Client: The target is hydroxyquinol 1,2-dioxygenase from Paraburkholderia, possibly just one domain of it: MTDTAFHTIFGSLESYHKGEIEITSGSARHYAFSNIFEVASQSTPYEKVVVGKNLEYVIEVLRTEGRSAWFACAHDEFAILMDGEVQIDFIKLDTPPAAGQGTIHAGEAPAGRAMGHVVLRKGHQAMLPAGCAYRFSARQAGVAIVQTMLGELSVQKWADVCLH

The starting design is a 66-residue minibinder: DKDDDDFHFNLTTDDPKLIDQAIWATEFLAIQLGMKVTANIQTPSGEIKVIAEVKDGKLDLKIYKN

In silico complex, binder last:
């Protein structure tokens, strides 16, 4: 018989519990937070906080509030909305980002062609294609996750989030 | 499947690394949400369906390839 003390906590920005840092493998390069909503609530809007890590691959949480900067990446990413509603606008960049740095800021007016938008609600997902800039817009605070590779915009602040 | 009240997402990619990351994300979300999570991944070689669920405190992962 297998006993486990692992408990999954479901929440939202309006209803959450303090999280704990969990290492999901035997390496510090593999970890996950137990409550993404706590992390989002304690972060600035669109700060890309690592909440799961598998080697160089990360799941980042973003509090979606207001309009973000334009982001872009040299590889495909995907976003899943966990709470609220968000619009994502896309621009096909004339000059795609260089490989190797992960997600970057694409500037205030990315040079390229508009590719339209999507609107995500809780449980909806979108591909964030390589070579495209994307920008989130939300009228009310919400929570998204983005699966990507660790990069210079990735914030690792587990101790500051989870010790409270 | 179509009758589940699950959390689910779809992904289309030809990148093997992104496929691996989608599987991991499915596990991650099942743990985070405490519910069954299903991912459908469309690849050039066929569809991959991933189902993750935490039952009795244990992660259950099933992967189907067509």
């Amino acid at each position: 018989m297998t006993d486990t003390a692992f408990h999954t906590i479901f929440g939202s920005l309006e209803s959450y519990h303090k999280g704990e840092i969990e290492i999901t493998s035997g390496s510090a390069r593999h970890y996950a937070f137990s409550n993404i909503f706590e992390v989002a609530s304690q972060s600035t809007p669109y700060e890309k906080v690592v909440v799961g890590k598998n080697l160089e691959y990360v799941i980042e949480v973003l509090r979606t509030e207001g309009r973000s900067a334009w982001f872009a990446c040299a590889h495909d990413e995907f976003a899943i909305l966990m709470d609220g509603e968000v619009q994502i606008d896309f621009i096909k960049l004339d000059t795609p980002p260089a490989a190797g740095q992960g997600t970057i800021h694409a500037g205030e007016a990315p040079a390229g062609r508009a590719m339209g938008h999507v609107v995500l609600r809780k449980g909806h997902q979108a591909m964030l294609p390589a070579g495209c800039a994307y920008r989130f817009s939300a009228r009310q605070a919400g929570v998204a996750i983005v699966q990507t590779m660790l990069g210079e915009l990735s914030v690792q602040k587990w101790a500051d989030v989870c010790l409270h | 499947d179509k009758d589940d009240d699950d959390f689910h997402f779809n992904l289309t990619t030809d990148d093997p690394k992104l496929i691996d990351q989608a599987i991991w994300a499915t596990e991650f979300l099942a743990i985070q949400l405490g519910m069954k999570v299903t991912a459908n991944i469309q690849t050039p070689s066929g569809e991959i369906k991933v189902i993750a669920e935490v039952k009795d405190g244990k992660l259950d992962l099933k992967i189907y390839k067509n």

How does it sit?

Consultant: Every structure and outcome here is a computer prediction, with nothing measured. The binder lays its first strand and its helix against a largely hydrophobic face of the target's strands. From the binder's strand, Phe7, Phe9 and Leu11 cover target Ile80, Met82, Phe78 and Met127. From its helix, Leu18, Ala22 and Ala25 gather around target Phe78, while Trp24 and Phe28 lie against the target's Val51 to Ile59 stretch. Binder Leu29 meets target Met82 and Ile145, and binder Gln32 hydrogen-bonds to the target's backbone.

Client: The first round changes the binder by p.Phe9Trp + p.Ile31Val + p.Gln32Asn. What happens?

Consultant: That is a predicted gain, and it becomes the incumbent, the design to beat. Trp9 offers a broader ring to the same target residues, Phe78, Ile80 and Gln125. Val31 gives up Ile31's contact with target Phe6. Gln32 bonded to the backbone of target Phe33 and Ile36, whereas the shorter Asn32 bonds to that of Ser34 and Ile36. The binder also repositions, and its Leu33 reaches target Phe37. All three changes carry forward, but none can take the credit alone.

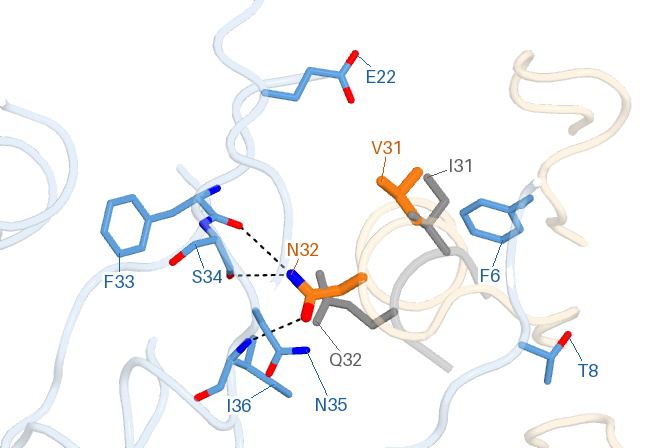
The sites of p.Gln32Asn and p.Ile31Val near target Phe6, Phe33, Ser34 and Ile36, with old side chains gray, new ones orange and target residues blue. Only one of the repeated predictions is pictured each time, with dashes for its possible hydrogen bonds; a bond that most other predictions lack is treated as absent in the text.

Client: What about p.Leu18Ile, in the helix?

Consultant: Computed binding goes up sharply, so Ile18 joins the incumbent. Both side chains touch target Asp76, Phe78 and Met127, so the contacts alone don't explain the gain. Isoleucine branches closer to the backbone, and that shape may fit this mostly hydrophobic spot more snugly.

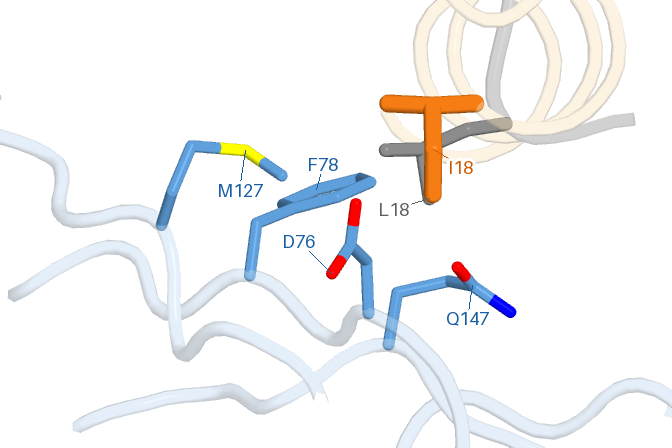
A close-up of p.Leu18Ile beside target Asp76, Phe78 and Met127.

Client: And p.Asp4Glu + p.Phe7Asp + p.Ile18Met?

Consultant: A large predicted loss, with no dependable placement of the binder. Its loop residue Asp4 had no lasting contact, but Phe7 lay against target Phe10, Ile80, Met82 and Gly123, and Ile18 against Asp76, Phe78 and Met127. Putting a charge into Phe7's oily surroundings is a plausible cause, though the changes can't be separated.

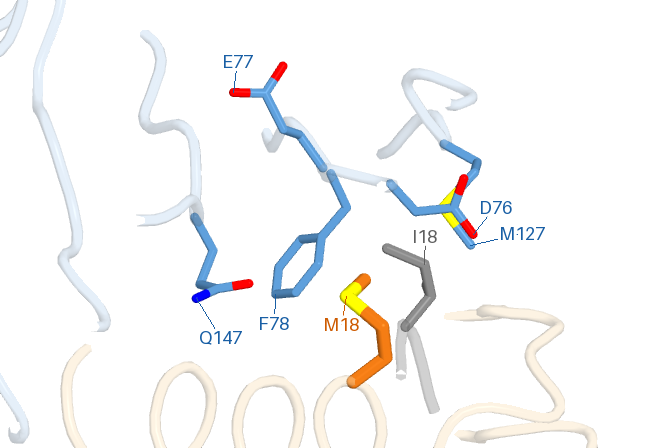
A view of p.Ile18Met with target Asp76, Glu77, Phe78 and Met127.

Client: How does p.Asp5Ala fare, in the opening loop?

Consultant: Computed binding is essentially unchanged, and the incumbent stays. Asp5 touched target Thr8 and hydrogen-bonded to its backbone; Ala5 does neither. Elsewhere, binder Met35 leaves target Thr8 and binder Phe28 picks up target Tyr31. The loop's hydrogen bond seems dispensable, perhaps because water can replace it.

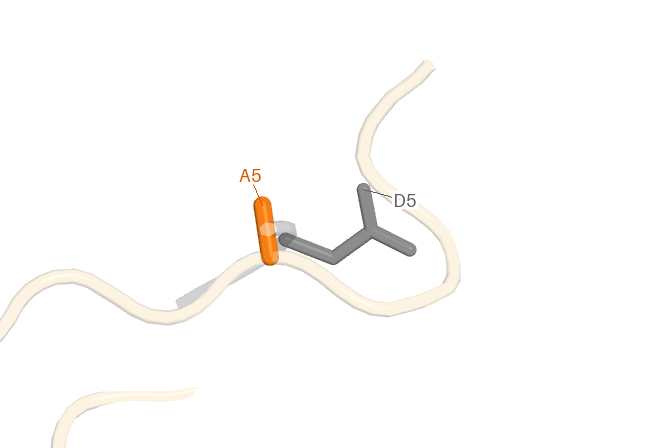
The site of p.Asp5Ala, with the old binder laid onto the new pose and no target residue close enough to draw.

Client: What does p.Leu11Ile do, on the first strand?

Consultant: It is predicted to boost binding, and Ile11 is kept. Like leucine, it touches target Phe78, Gln125 and Met127. Binder Phe7 trades target Phe10 for Lys122, and binder Met35 loses target Thr8 and Phe10. Side chains that branch at the beta carbon suit strands, so isoleucine may steady this one while preserving its hydrophobic contacts.

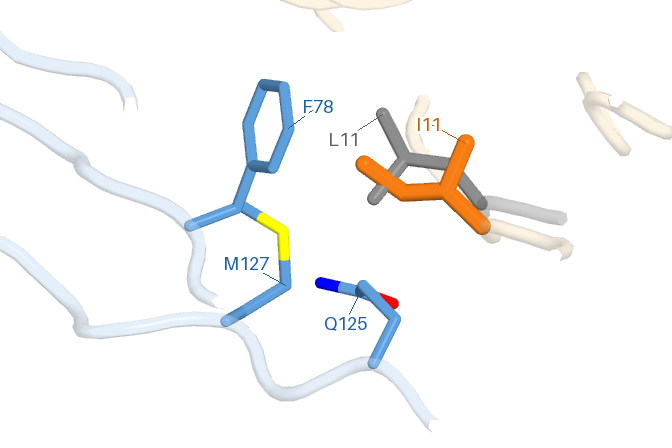
A close-up of p.Leu11Ile against target Phe78, Gln125 and Met127.

Client: Next is p.Ile11His + p.Ile18Met + p.Val54Phe.

Consultant: Computed binding goes down steeply. His11 hydrogen-bonds to target Gln125 but gives up Ile11's packing against Phe78 and Met127. Met18 keeps those two target residues and adds Asp76 and Glu77. On the binder's third strand, Phe54 reaches target Thr24, where Val54 had no regular partner, and the binder settles differently. The new contacts evidently don't make up for what is disturbed, possibly the hydrophobic fit at position 11.

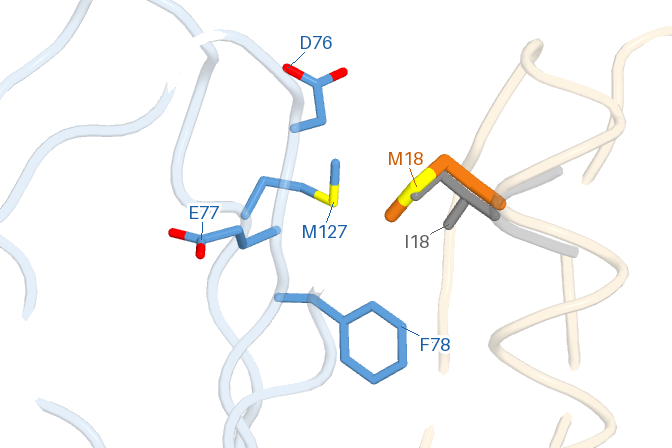
The p.Ile18Met change among target Asp76, Glu77, Phe78 and Met127.

Client: What comes of p.Leu29Asp?

Consultant: The predicted loss is large, and the binder's position becomes uncertain. Leu29 extends from the helix to target Met82 and Ile145. Aspartate would have to shed water to sit between those nonpolar side chains, neither of which can offset its charge. That probably accounts for the result.

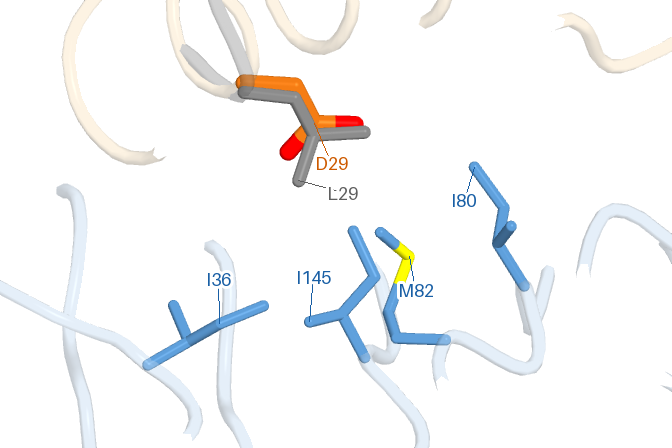
The p.Leu29Asp variant laid onto the earlier pose, near target Ile36, Ile80, Met82 and Ile145.

Client: And p.Gln21Ala, also in the helix?

Consultant: It is predicted to diminish binding greatly. Gln21 rested against target Tyr57 and hydrogen-bonded to target Gln147. Ala21 still touches Gln147 and now meets Phe78, but the bond and the Tyr57 contact are gone, and the binder moves. This position appears to need glutamine's reach, its polar tip, or both.

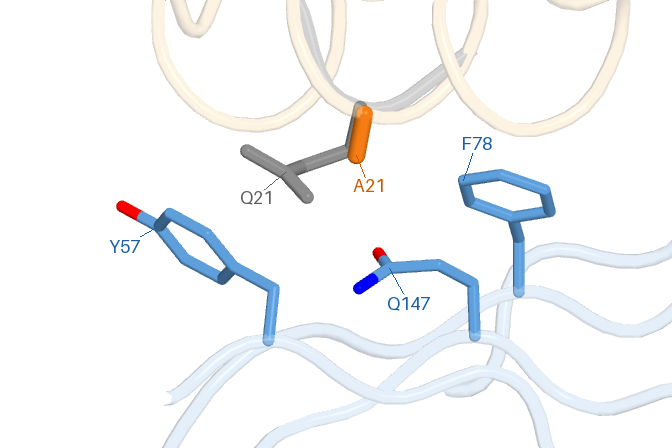
A view of p.Gln21Ala with target Tyr57, Phe78 and Gln147.

Client: How about p.Val31Phe?

Consultant: Another large predicted loss. Neither valine nor phenylalanine holds a consistent contact with the target from this helix position, so direct contacts offer no explanation. The binder does sit differently, which suggests the bulky ring may disturb the fit indirectly.

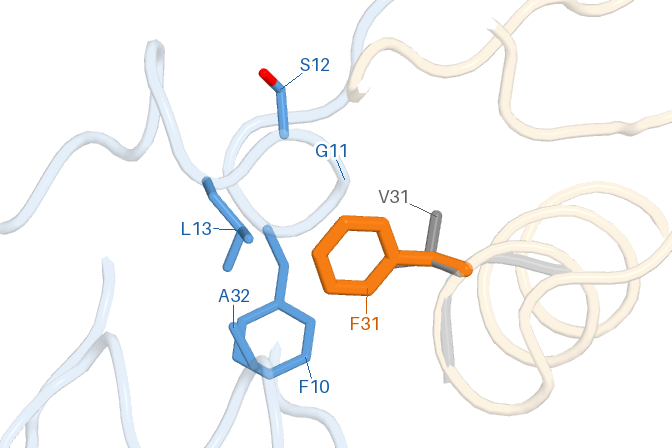
The site of p.Val31Phe near target Phe10, Leu13 and Ala32, with the old binder laid onto the new pose.

Client: What happens with p.Phe28His?

Consultant: Computed binding falls a long way, and no reliable arrangement emerges. Phe28 nestles among target Ile36, Val51, Gly52 and Ile59. Histidine is also a flat ring, but it is smaller and its nitrogens favor hydrogen-bond partners. This greasy patch probably serves them poorly.

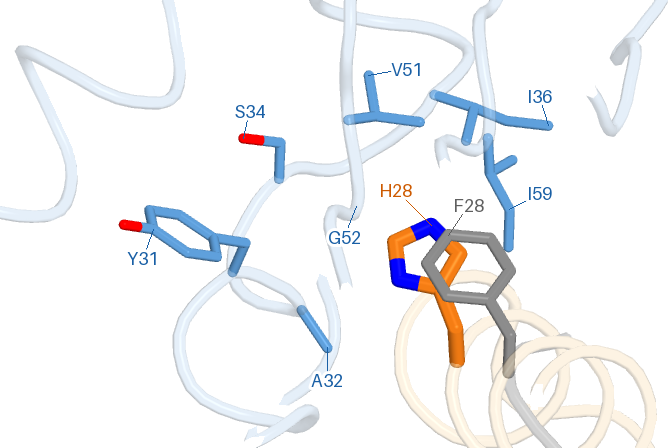
A close-up of p.Phe28His among target Ile36, Val51, Gly52 and Ile59.

Client: Then p.Asp5Leu + p.Ile11Asn + p.Leu29Trp?

Consultant: Together they are predicted to diminish binding heavily, leaving the binder without a convincing position. Asp5 has no stable contact in the incumbent. Asn11 would put a polar group where isoleucine met target Phe78, Gln125 and Met127, and Trp29 may be too big for leucine's place by target Met82 and Ile145. Either could be responsible.

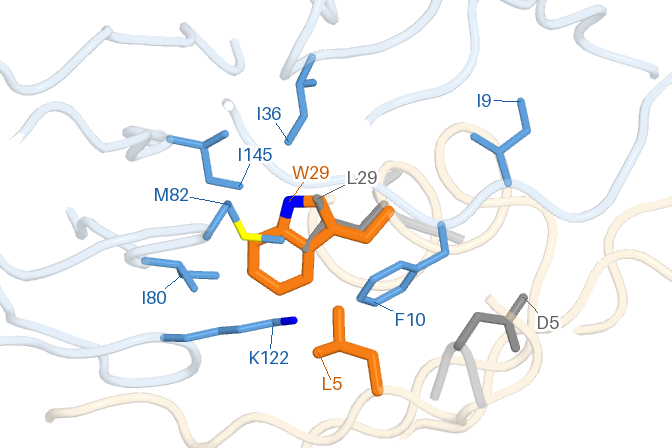
The variant with p.Leu29Trp and p.Asp5Leu laid onto the earlier pose, near target Phe10, Ile80, Met82 and Ile145.

Client: What about p.Ala22Ile?

Consultant: It brings a large predicted loss, and where the binder would sit is unclear. Ala22 only grazes target Phe78, which might look like room to grow. The result suggests otherwise: isoleucine may crowd that ring or the binder's own neighboring side chains, and it favors a helix less than alanine does.

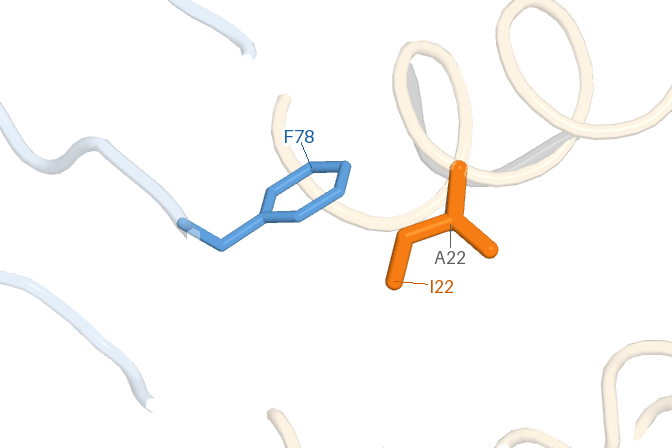
The p.Ala22Ile variant laid onto the earlier pose beside target Phe78.

Client: And p.Val54Leu?

Consultant: Computed binding holds about level, so Val54 stays. Neither residue keeps in touch with the target from the third strand, and a modest hydrophobic swap there seems to matter little.

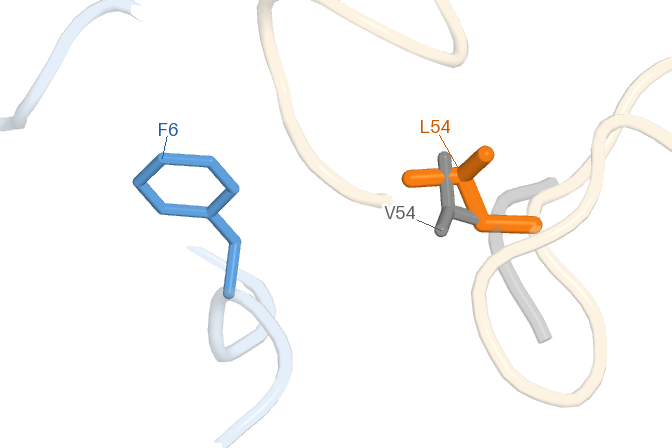
A view of p.Val54Leu with target Phe6.

Client: How does p.Phe7Tyr + p.Leu33Pro + p.Gly57Gln come out?

Consultant: As a large predicted loss, with no trustworthy model of the complex. Tyr7 adds a hydroxyl to the ring that lay against target Ile80, Met82, Lys122 and Gly123. Pro33 replaces a leucine touching target Ile36 and Phe37, and proline tends to break helices. Gly57 made no persistent contact, though its flexibility may help the binder's loop turn. Any of the three might contribute.

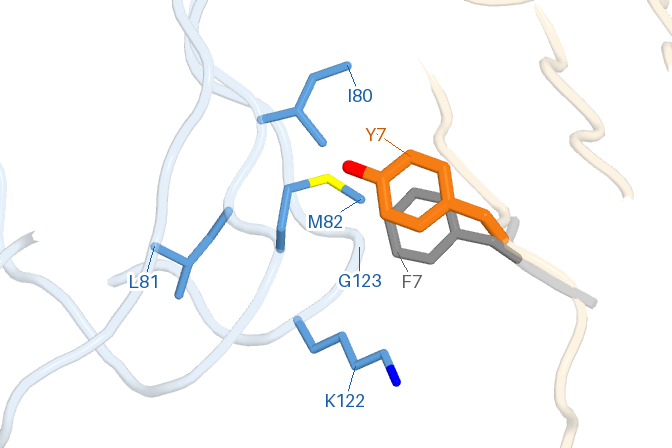
The variant with p.Phe7Tyr laid onto the earlier pose, near target Ile80, Met82, Lys122 and Gly123.

Client: What of p.Asp5Asn?

Consultant: Predicted binding hardly moves, and the incumbent stands. Neither side chain engages the target consistently. As with alanine earlier, removing the charge from this loop position appears to make little difference.

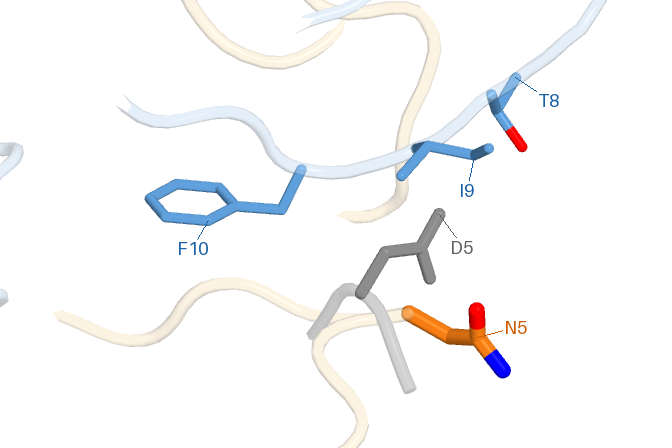
A close-up of p.Asp5Asn near target Thr8, Ile9 and Phe10.

Client: Now p.Asp5Arg + p.Phe7Leu + p.Asn32Tyr.

Consultant: Computed binding goes down drastically, and the binder finds no well-defined seat. Arg5 reverses a charge that had no firm partner. Leu7 removes the aromatic ring from beside target Ile80 and Met82. Tyr32 is much larger than asparagine and unlikely to reproduce its bonds to the backbone of target Ser34 and Ile36. The latter two changes are the likelier causes, but neither is tested alone.

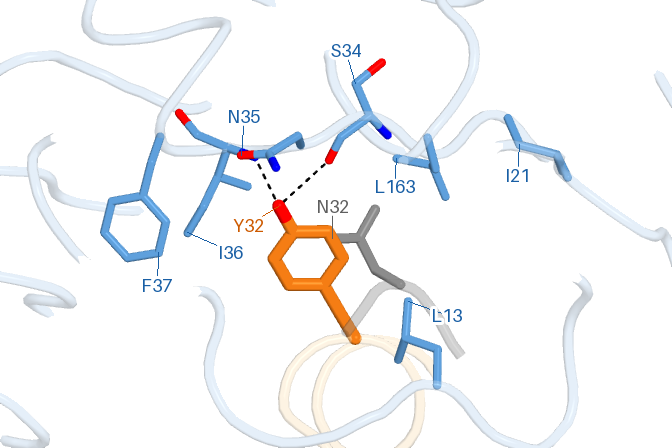
A view of p.Asn32Tyr with target Ser34, Asn35, Ile36 and Phe37.

Client: And p.Ile11Val + p.Ile18Leu + p.Gly34Gln?

Consultant: The set is predicted to diminish binding severely, with the binder's placement in doubt. Both isoleucines touched target Phe78 and Met127. Valine shortens one, and leucine undoes the earlier gain at the other. Gly34, in a binder loop, had no regular contact but may allow a bend that glutamine resists. Earlier designs with Leu18 did dock, so that reversal is probably not the whole story.

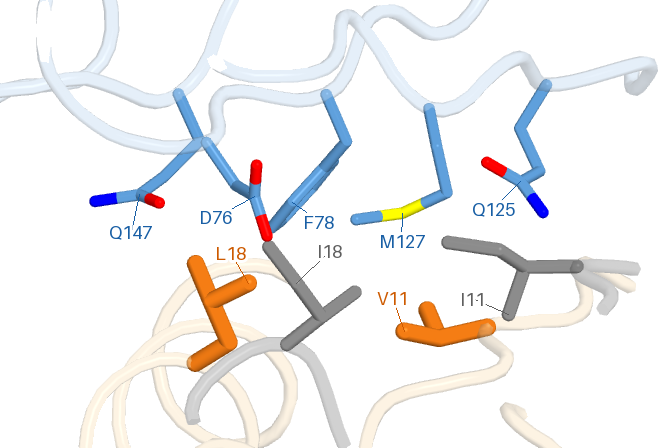
The sites of p.Ile18Leu and p.Ile11Val beside target Asp76, Phe78, Gln125 and Met127.

Client: What does p.Leu29Gln do?

Consultant: It gives a large predicted loss, again without a dependable docking. Glutamine is uncharged and close to leucine in size, yet fares badly in its place by target Met82 and Ile145. Taken with the aspartate result, that points to polarity as the problem, even without a charge.

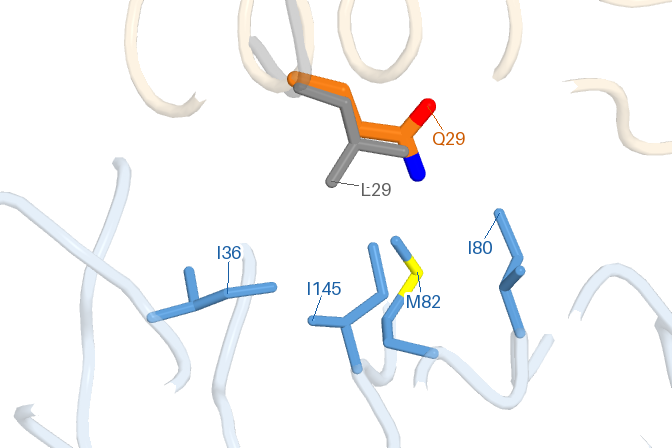
The p.Leu29Gln variant laid onto the earlier pose, near target Ile36, Ile80, Met82 and Ile145.

Client: Which design is best overall?

Consultant: The incumbent from round five, carrying p.Phe9Trp + p.Leu11Ile + p.Leu18Ile + p.Ile31Val + p.Gln32Asn. It shows a large predicted gain over the start, and its interface is modelled with confidence: DKDDDDFHWNITTDDPKIIDQAIWATEFLAVNLGMKVTANIQTPSGEIKVIAEVKDGKLDLKIYKN

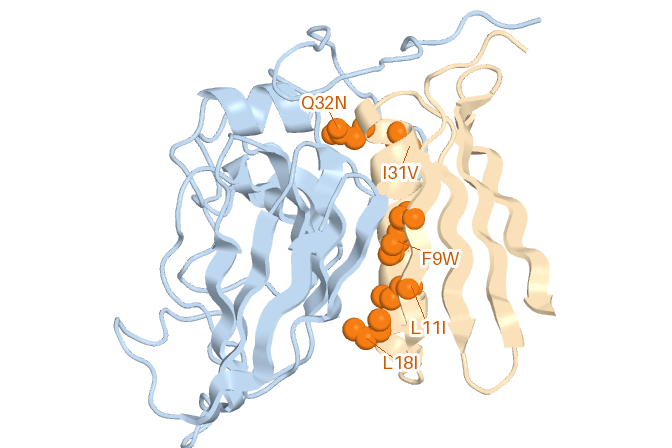
The whole final complex, with the target pale blue, the binder pale orange and side chains that differ from the start as orange spheres.

Client: So what does this target want from a binder?

Consultant: The predictions favor a closely fitted hydrophobic surface with a few well-placed polar groups. On the binder's strand, that means aromatic Phe7 and Trp9 over target Ile80, though their individual contributions are not isolated. Isoleucine is preferred to leucine at binder positions 11 and 18, against target Phe78 and Met127.

Along the helix, they favor nonpolar Phe28 by target Val51 and Ile59, and nonpolar Leu29 by target Met82 and Ile145. Binder Trp24 spans target Gly52 to Asn54 and Tyr57 to Ile59, and binder Ala25 meets target Phe78, but neither is varied. Binder Leu33 covers target Ile36 and Phe37. The polar anchors are Gln21, bonded to target Gln147, and Asn32, bonded to the backbone of target Ser34 and Ile36.

They disfavor polar side chains at binder positions 28 and 29, trimming Gln21 to alanine, and added bulk at 22 or 31. Positions 5 and 54 tolerate mild swaps without a predicted gain. Binder Asp15 sits near the like-charged target Asp76, and whether removing that possible repulsion would help is untested.